Designing a minibinder against NIF3

The target was NGG1p interacting factor NIF3 from an unclassified Micavibrio, possibly a single domain of it: MQLVECYRIVTFVPNRDLEALVKAVCDSGLLDYGHYGDVLWFSSEGTGQFKPLSGANPAIGSVGQRERVAENRIEFSIVKDEAKLDELLKVVTTAHPYEEPAIHISNTRETRSAVQ

The starting binder had 63 residues: SAEAAFRVYMKELYDLYNDGRIEEALALVEEYEESGVFPALEDPDYRHLAEIQARKVRRKAAQ

Predicted complex (target, then binder):
């Protein structure tokens, strides 16, 4: 068994836009996990909360008002490669319905079968 | 096919939009809207992406 350095990426998307975002991310071809492709996890419905501040151009809600929206959590990994991360982030930012979606990137390690 | 054309469009759009080349991004959106590619898409997820992406480009252009 080997450990591979990866980025773990998390974002949140309204339920109605989930499948479109999943499609876009998977089409990048970056979501391999060993011998499996298009590897992605998403939650059932959860609740996101935010309050747009002065200077926001929100797709949902009004400046100064706390909002709650039904959202799914989406997460997946890519290899720890800056060019691939940049490529993936362009996909997410363009396909995500929000102007400024929350995108969380963490360093992680994942297991792979040992190469003989 | 319409799906193949759409994948070409998305690749170009991703760069233009994220590089802040919004006038060029808008021109690309309009080109593909006039070509009839979007309504010819059979994949509903691609049709939905086309709507999201066009809206985002237009919102940026209006700023």
């Amino acid at each position: 068994m080997q450990l591979v350095e990866c980025y773990r990426i998390v974002t949140f998307v309204p339920n109605r836009d989930l499948e479109a975002l999943v499609k876009a991310v998977c089409d990048s071809g970056l979501l391999d996990y060993g011998h499996y492709g298009d590897v992605l996890w998403f939650s059932s419905e959860g609740t996101g909360q935010f309050k747009p501040l002065s200077g926001a151009n929100p797709a949902i809600g009004s400046v100064g008002q706390r909002e709650r929206v039904a959202e799914n959590r989406i997460e997946f990994s890519i290899v720890k490669d800056e060019a691939k991360l940049d490529e993936l982030l362009k996909v997410v930012t363009t396909a995500h319905p929000y102007e400024e979606p929350a995108i969380h990137i963490s360093n992680t390690r994942e297991t792979r079968s040992a190469v003989q | 096919s319409a799906e193949a054309a759409f994948r070409v469009y998305m690749k170009e759009l991703y760069d233009l939009y994220n590089d802040g080349r919004i006038e060029e991004a808008l021109a690309l959106v309009e080109e593909y809207e006039e070509s009839g590619v979007f309504p010819a898409l059979e994949d509903p997820d691609y049709r939905h992406l086309a709507e999201i992406q066009a809206r985002k480009v237009r919102r940026k252009a209006a700023q």

Binder helix 1 lay against a helical stretch of the target containing Lys90, Val91 and Thr94. Binder helix 3 ran from another helical stretch, Asp17 to Asp27, toward the target loops bearing Ala59 and His96 to Glu99. All complexes here were modelled, and all binding outcomes were predicted rather than measured. Each mutant was made from, and compared with, the best design so far, called the incumbent.

1. The first mutant changed Tyr9 to Phe and Asp45 to Leu. It was predicted to bind far more weakly than the incumbent. Tyr9 had no stable target contact, while Asp45 lay against target Lys23 and the like-charged Glu19. A hydrophobic leucine may have suited these charged neighbours poorly, but no reliable complex emerged to show it.

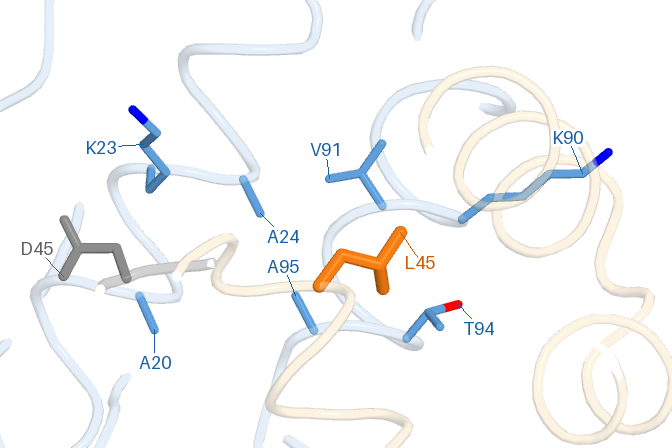
Asp45 to Leu, overlaid on the earlier pose near target Ala20 and Lys23, with the old side chain gray, the new one orange and target residues blue. Only one of the repeated predictions is pictured each time, with dashes for its possible hydrogen bonds; the description keeps to bonds found in a majority of the models.

2. Glu31 to Arg with Ala54 to Thr was a keeper, with better predicted binding. Neither position touched the target consistently before or after, so the contacts did not explain the gain. Both changes were carried forward.

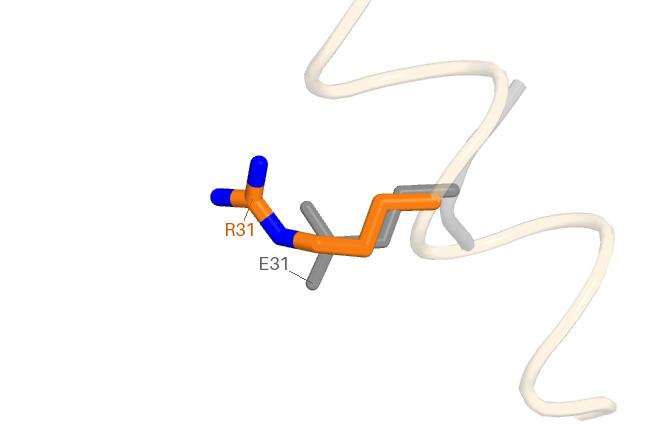
Glu31 to Arg, with no target residue close enough to draw.

3. For Asp45 to Ser with Tyr46 to Leu, predicted binding deteriorated. Both new helix 3 residues still touched target Lys23, but leucine lacked the hydroxyl with which tyrosine could hydrogen-bond to target Asp27. Position 45 left target Glu19, and binder Leu49 lost target Ala20.

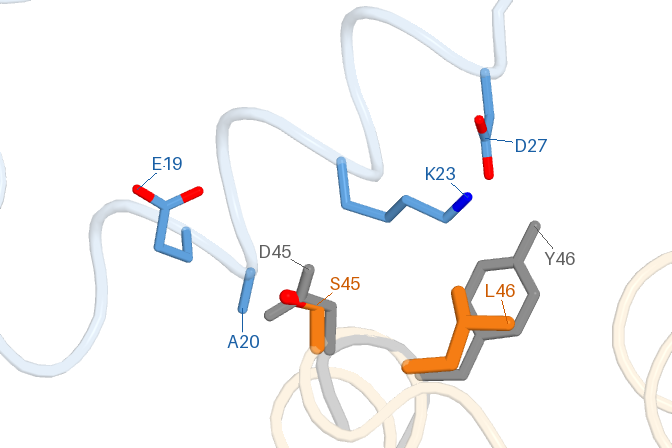
Asp45 to Ser and Tyr46 to Leu, with target Glu19, Lys23 and Asp27.

4. Versus the incumbent, the mutant pairing Asp45 to Ser with Tyr46 to Gln was predicted to be the weaker binder. The same contacts disappeared, although glutamine can donate hydrogen bonds. Polarity alone apparently could not replace tyrosine, though the shared serine might have caused both losses.

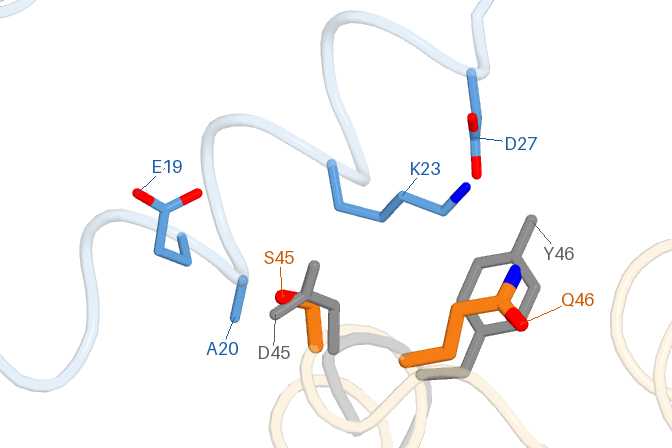
Asp45 to Ser and Tyr46 to Gln, with target Glu19, Lys23 and Asp27.

5. Changing Tyr17 to Asn and Asp43 to Tyr gave a large predicted loss. Tyr17 in helix 1 had rested on target Thr94, and Asp43 in a loop had formed a salt bridge with target Lys23. The mutant gave up both a broad ring and a negative charge, and could not be placed reliably.

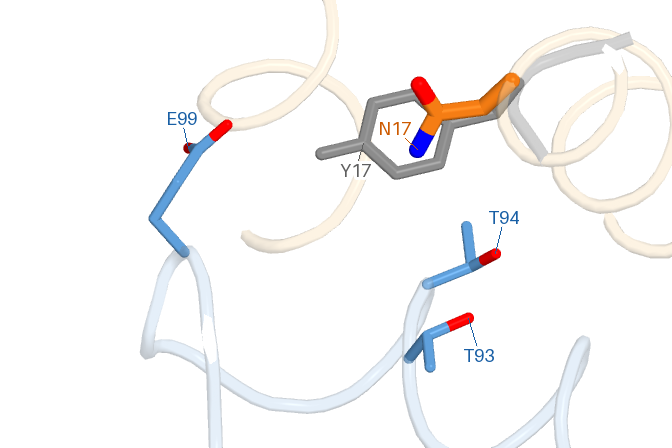
Tyr17 to Asn, overlaid on the earlier pose, with target Thr93, Thr94 and Glu99.

6. Next came Tyr17 to Lys and Leu49 to Arg. This binder was expected to bind far more weakly, and its placement was uncertain. Leu49 in helix 3 had covered target Ala20, Ala24 and Ala95. That nonpolar patch probably offered little to a charged arginine, though removing Tyr17 could also have mattered.

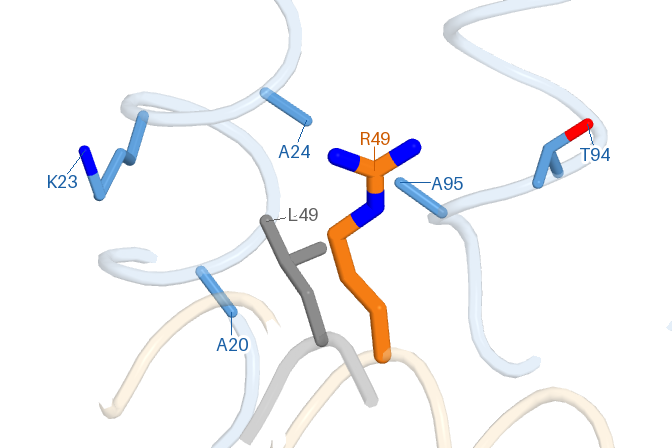
Leu49 to Arg, with target Ala20, Ala24 and Ala95.

7. Leu49 to Met with Ile52 to Ala was dropped, as predicted binding was far worse. No dependable complex emerged. Methionine stayed hydrophobic but was more flexible, while alanine removed most of a side chain that had leaned on target Asp17. Either could have loosened the fit of helix 3.

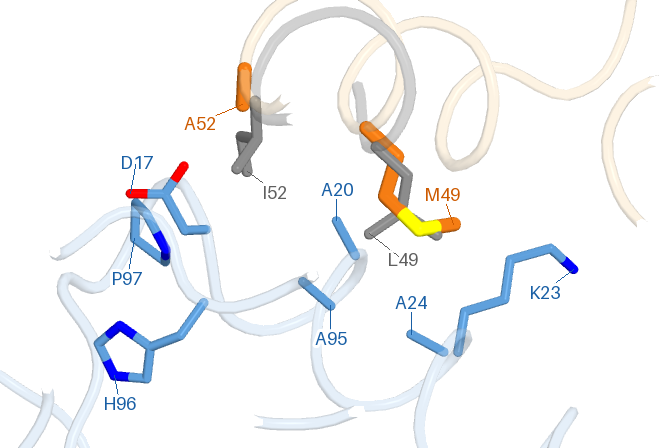
Leu49 to Met and Ile52 to Ala, with target Asp17, Ala20, Ala24 and Ala95.

8. With Asp45 to Asn and Gln63 to Met, predicted binding held about steady. Asn45 removed the like-charge pairing with target Glu19 and added contact with Ala20. At the binder's tip, Met63 settled against target Asn57, which glutamine had only grazed. These apparent benefits brought no net gain, and the incumbent stayed.

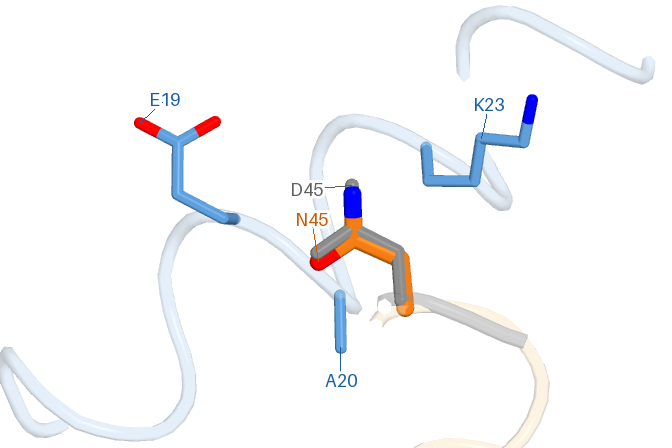
Asp45 to Asn, with target Glu19, Ala20 and Lys23.

9. The mutant with Tyr9 to Phe and Ile52 to Thr was predicted to be the stronger binder. Position 9 remained outside the interface, and the smaller Thr52 only brushed target Asp17. Binder His48 now rested against that aspartate and Gln53 hydrogen-bonded to the target Thr94 backbone, although Leu49 lost target Ala24 and Ala95. Helix 3 may have resettled. Both changes were kept, and the tolerance of Phe9 pointed to Leu45 as the first mutant's likelier problem.

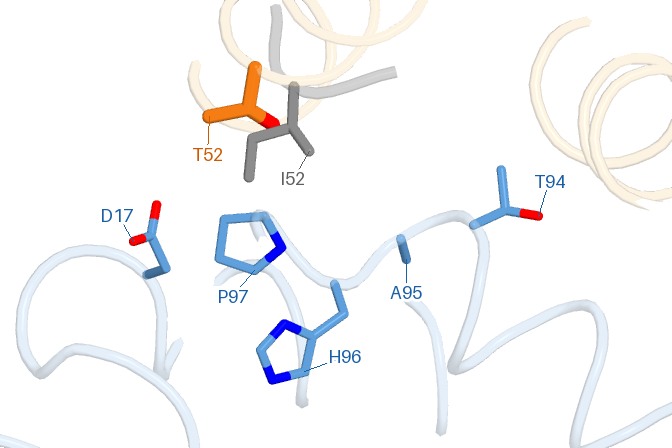
Ile52 to Thr, with target Asp17, Thr94 and Pro97.

10. Asp45 to Ser with Lys56 to Arg produced a large computed loss. In helix 3, Arg56 retained lysine's hydrogen bonds to the backbone of target Thr93, Thr94, His96 and Tyr98, and Ser45 bonded to the Glu19 backbone. Binder Gln53 lost its bond to target Ala95, but the contacts hardly explained so large a drop. Arginine's bulkier tip may have fitted poorly, though Ser45 had accompanied losses before.

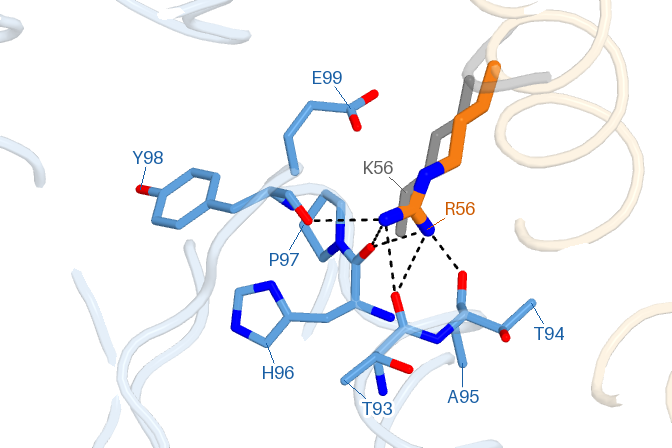
Lys56 to Arg, with target Thr93, Thr94, His96 and Tyr98.

11. Another mutant changed Tyr46 to Arg and His48 to Gln. It was predicted to bind much more weakly. Arg46 formed a salt bridge with target Asp27 but put positive charge beside Lys23. Gln48 kept the hydrogen bond to target Asp17, with less packing there. Charge repulsion or the missing rings may have outweighed the new bridge.

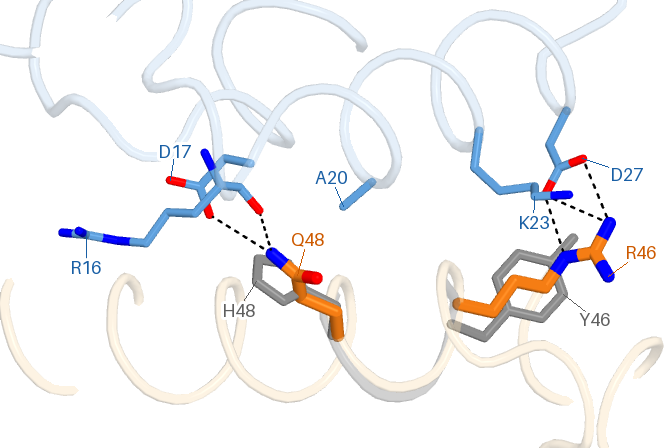
His48 to Gln and Tyr46 to Arg, with target Asp17, Lys23 and Asp27.

12. Asp45 to Gln with Tyr46 to Pro was discarded for far worse predicted binding. No trustworthy pose emerged. Proline could not supply tyrosine's hydrogen bond to target Asp27, and it may also have distorted the start of helix 3.

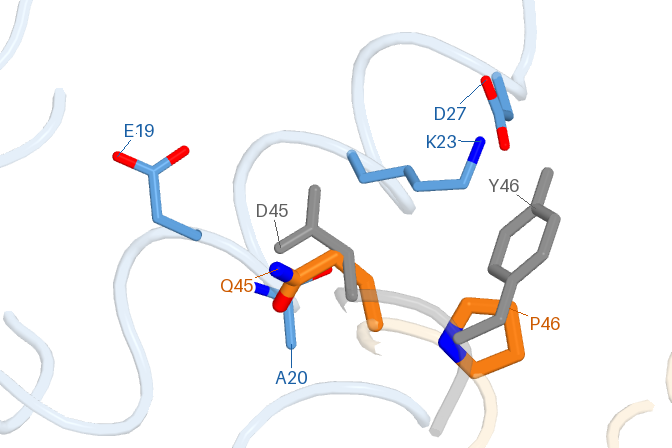
Asp45 to Gln and Tyr46 to Pro, with target Glu19, Lys23 and Asp27.

13. For Tyr14 to Phe with Tyr17 to Arg, modelled binding deteriorated sharply. Phe14 kept target Val91 and Thr94 but lost Lys90, while Arg17 stayed on Thr94 and gained a salt bridge with Glu99. Neighbouring binder Asn18 lost its hydrogen bonds to target Lys90 and Thr94, suggesting that one or both tyrosines helped seat helix 1.

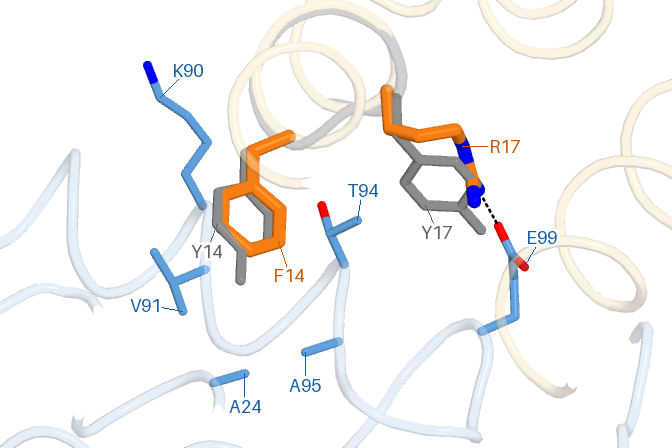
Tyr14 to Phe and Tyr17 to Arg, with target Lys90, Val91, Thr94 and Glu99.

14. Against the incumbent, the mutant with Glu3 to Asp and Gln53 to Val was expected to bind more strongly. Position 3 stayed clear of the target. Val53 traded glutamine's hydrogen bonds to the target backbone for nonpolar contact with Thr94, and binder Leu49 regained target Ala24 and Ala95. The compact valine may have let helix 3 sit more snugly. Both changes were carried forward.

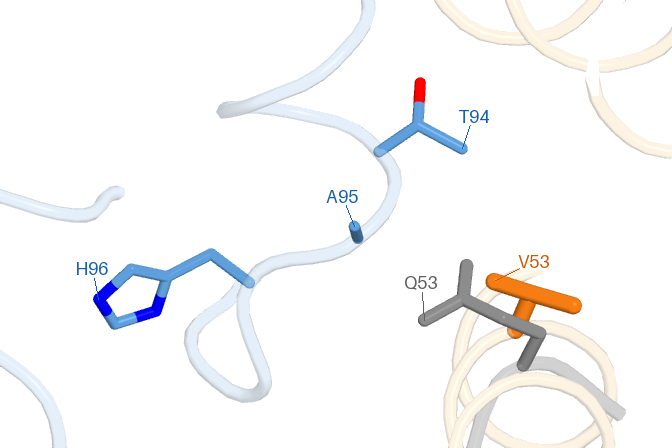
Gln53 to Val, with target Thr94, Ala95 and His96.

15. Val53 to Asn with Gln63 to Arg resulted in a predicted loss. Asn53 still touched target Thr94, and Arg63 turned a hydrogen bond with target Glu99 into a salt bridge. However, binder Lys56 lost its bond to the target Tyr98 backbone. That loss, or a polar group replacing valine, may have been the cost.

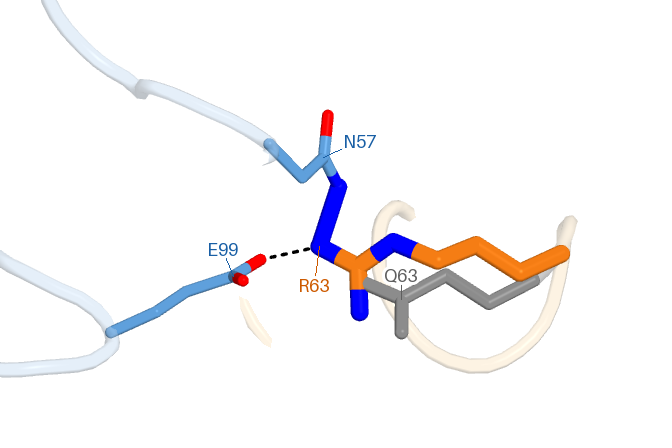
Gln63 to Arg, with target Asn57 and Glu99.

16. This mutant changed Asp45 to Arg and Arg59 to Gln. It was predicted to bind about as strongly as the incumbent, which stayed. Arg45 exchanged a like-charged neighbour, target Glu19, for another, Lys23, and binder Asp43 lost its bridge to that lysine. Near the end of helix 3, Gln59 gave up target Asn57 and Pro58, while binder Lys60 paired with target Glu99. The effects may have cancelled.

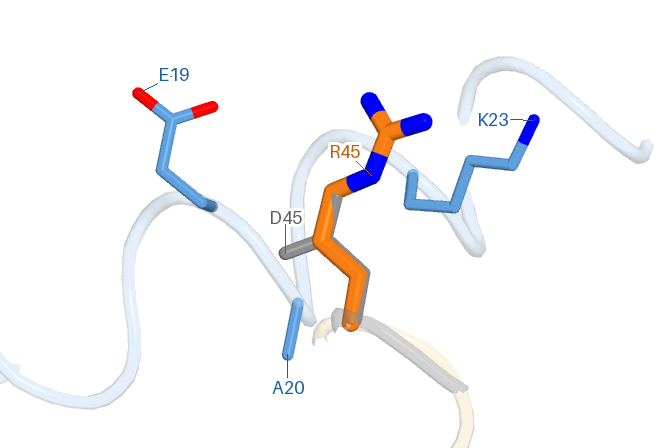
Asp45 to Arg, with target Glu19, Ala20 and Lys23.

17. Arg59 to Gln with Gln63 to Asn brought no clear predicted gain or loss, and was not kept. Gln59 left the target, and the shorter Asn63 lost the hydrogen bond to target Glu99. Binder Lys60 again paired with that glutamate, suggesting that contacts at this end were interchangeable.

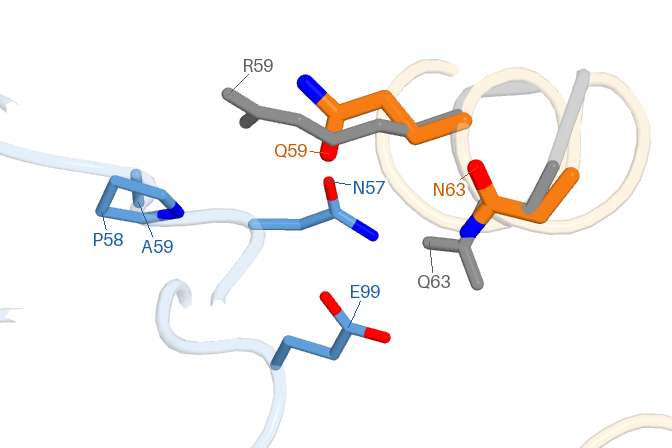
Arg59 to Gln and Gln63 to Asn, with target Asn57, Pro58 and Glu99.

The best design was mutant 14, confidently modelled and predicted to bind far better than the start. It carried Glu3 to Asp, Tyr9 to Phe, Glu31 to Arg, Ile52 to Thr, Gln53 to Val and Ala54 to Thr: SADAAFRVFMKELYDLYNDGRIEEALALVERYEESGVFPALEDPDYRHLAETVTRKVRRKAAQ

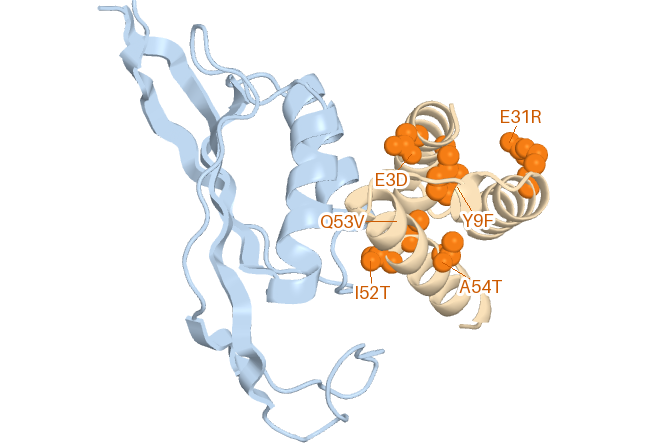
The final complex, with the target pale blue, the binder pale orange and side chains that differ from the start as orange spheres.

Because changes came in pairs, preferences at single positions remained inferences. The predictions favored surrounding target Thr94 with binder Leu13, Tyr14, Tyr17 and a small hydrophobic residue such as Val53. Beside these, binder Asn18 supplied hydrogen bonds and Asp15 paired with target Lys90. Along helix 3, the favored residues were Tyr46 spanning target Lys23 and Asp27, His48 and a small Thr52 near target Asp17, leucine at 49 over the alanine patch, and lysine at 56 for the backbone from target Thr93 to Tyr98.

Binder positions 59 and 63 appeared permissive, and position 45 accepted Asp, Asn or Arg, although mutants with Leu, Ser or Gln there fared worse. Above all, the predictions favored keeping the interface tyrosines and Leu49, and avoiding the trade of a close-fitting side chain for a salt bridge.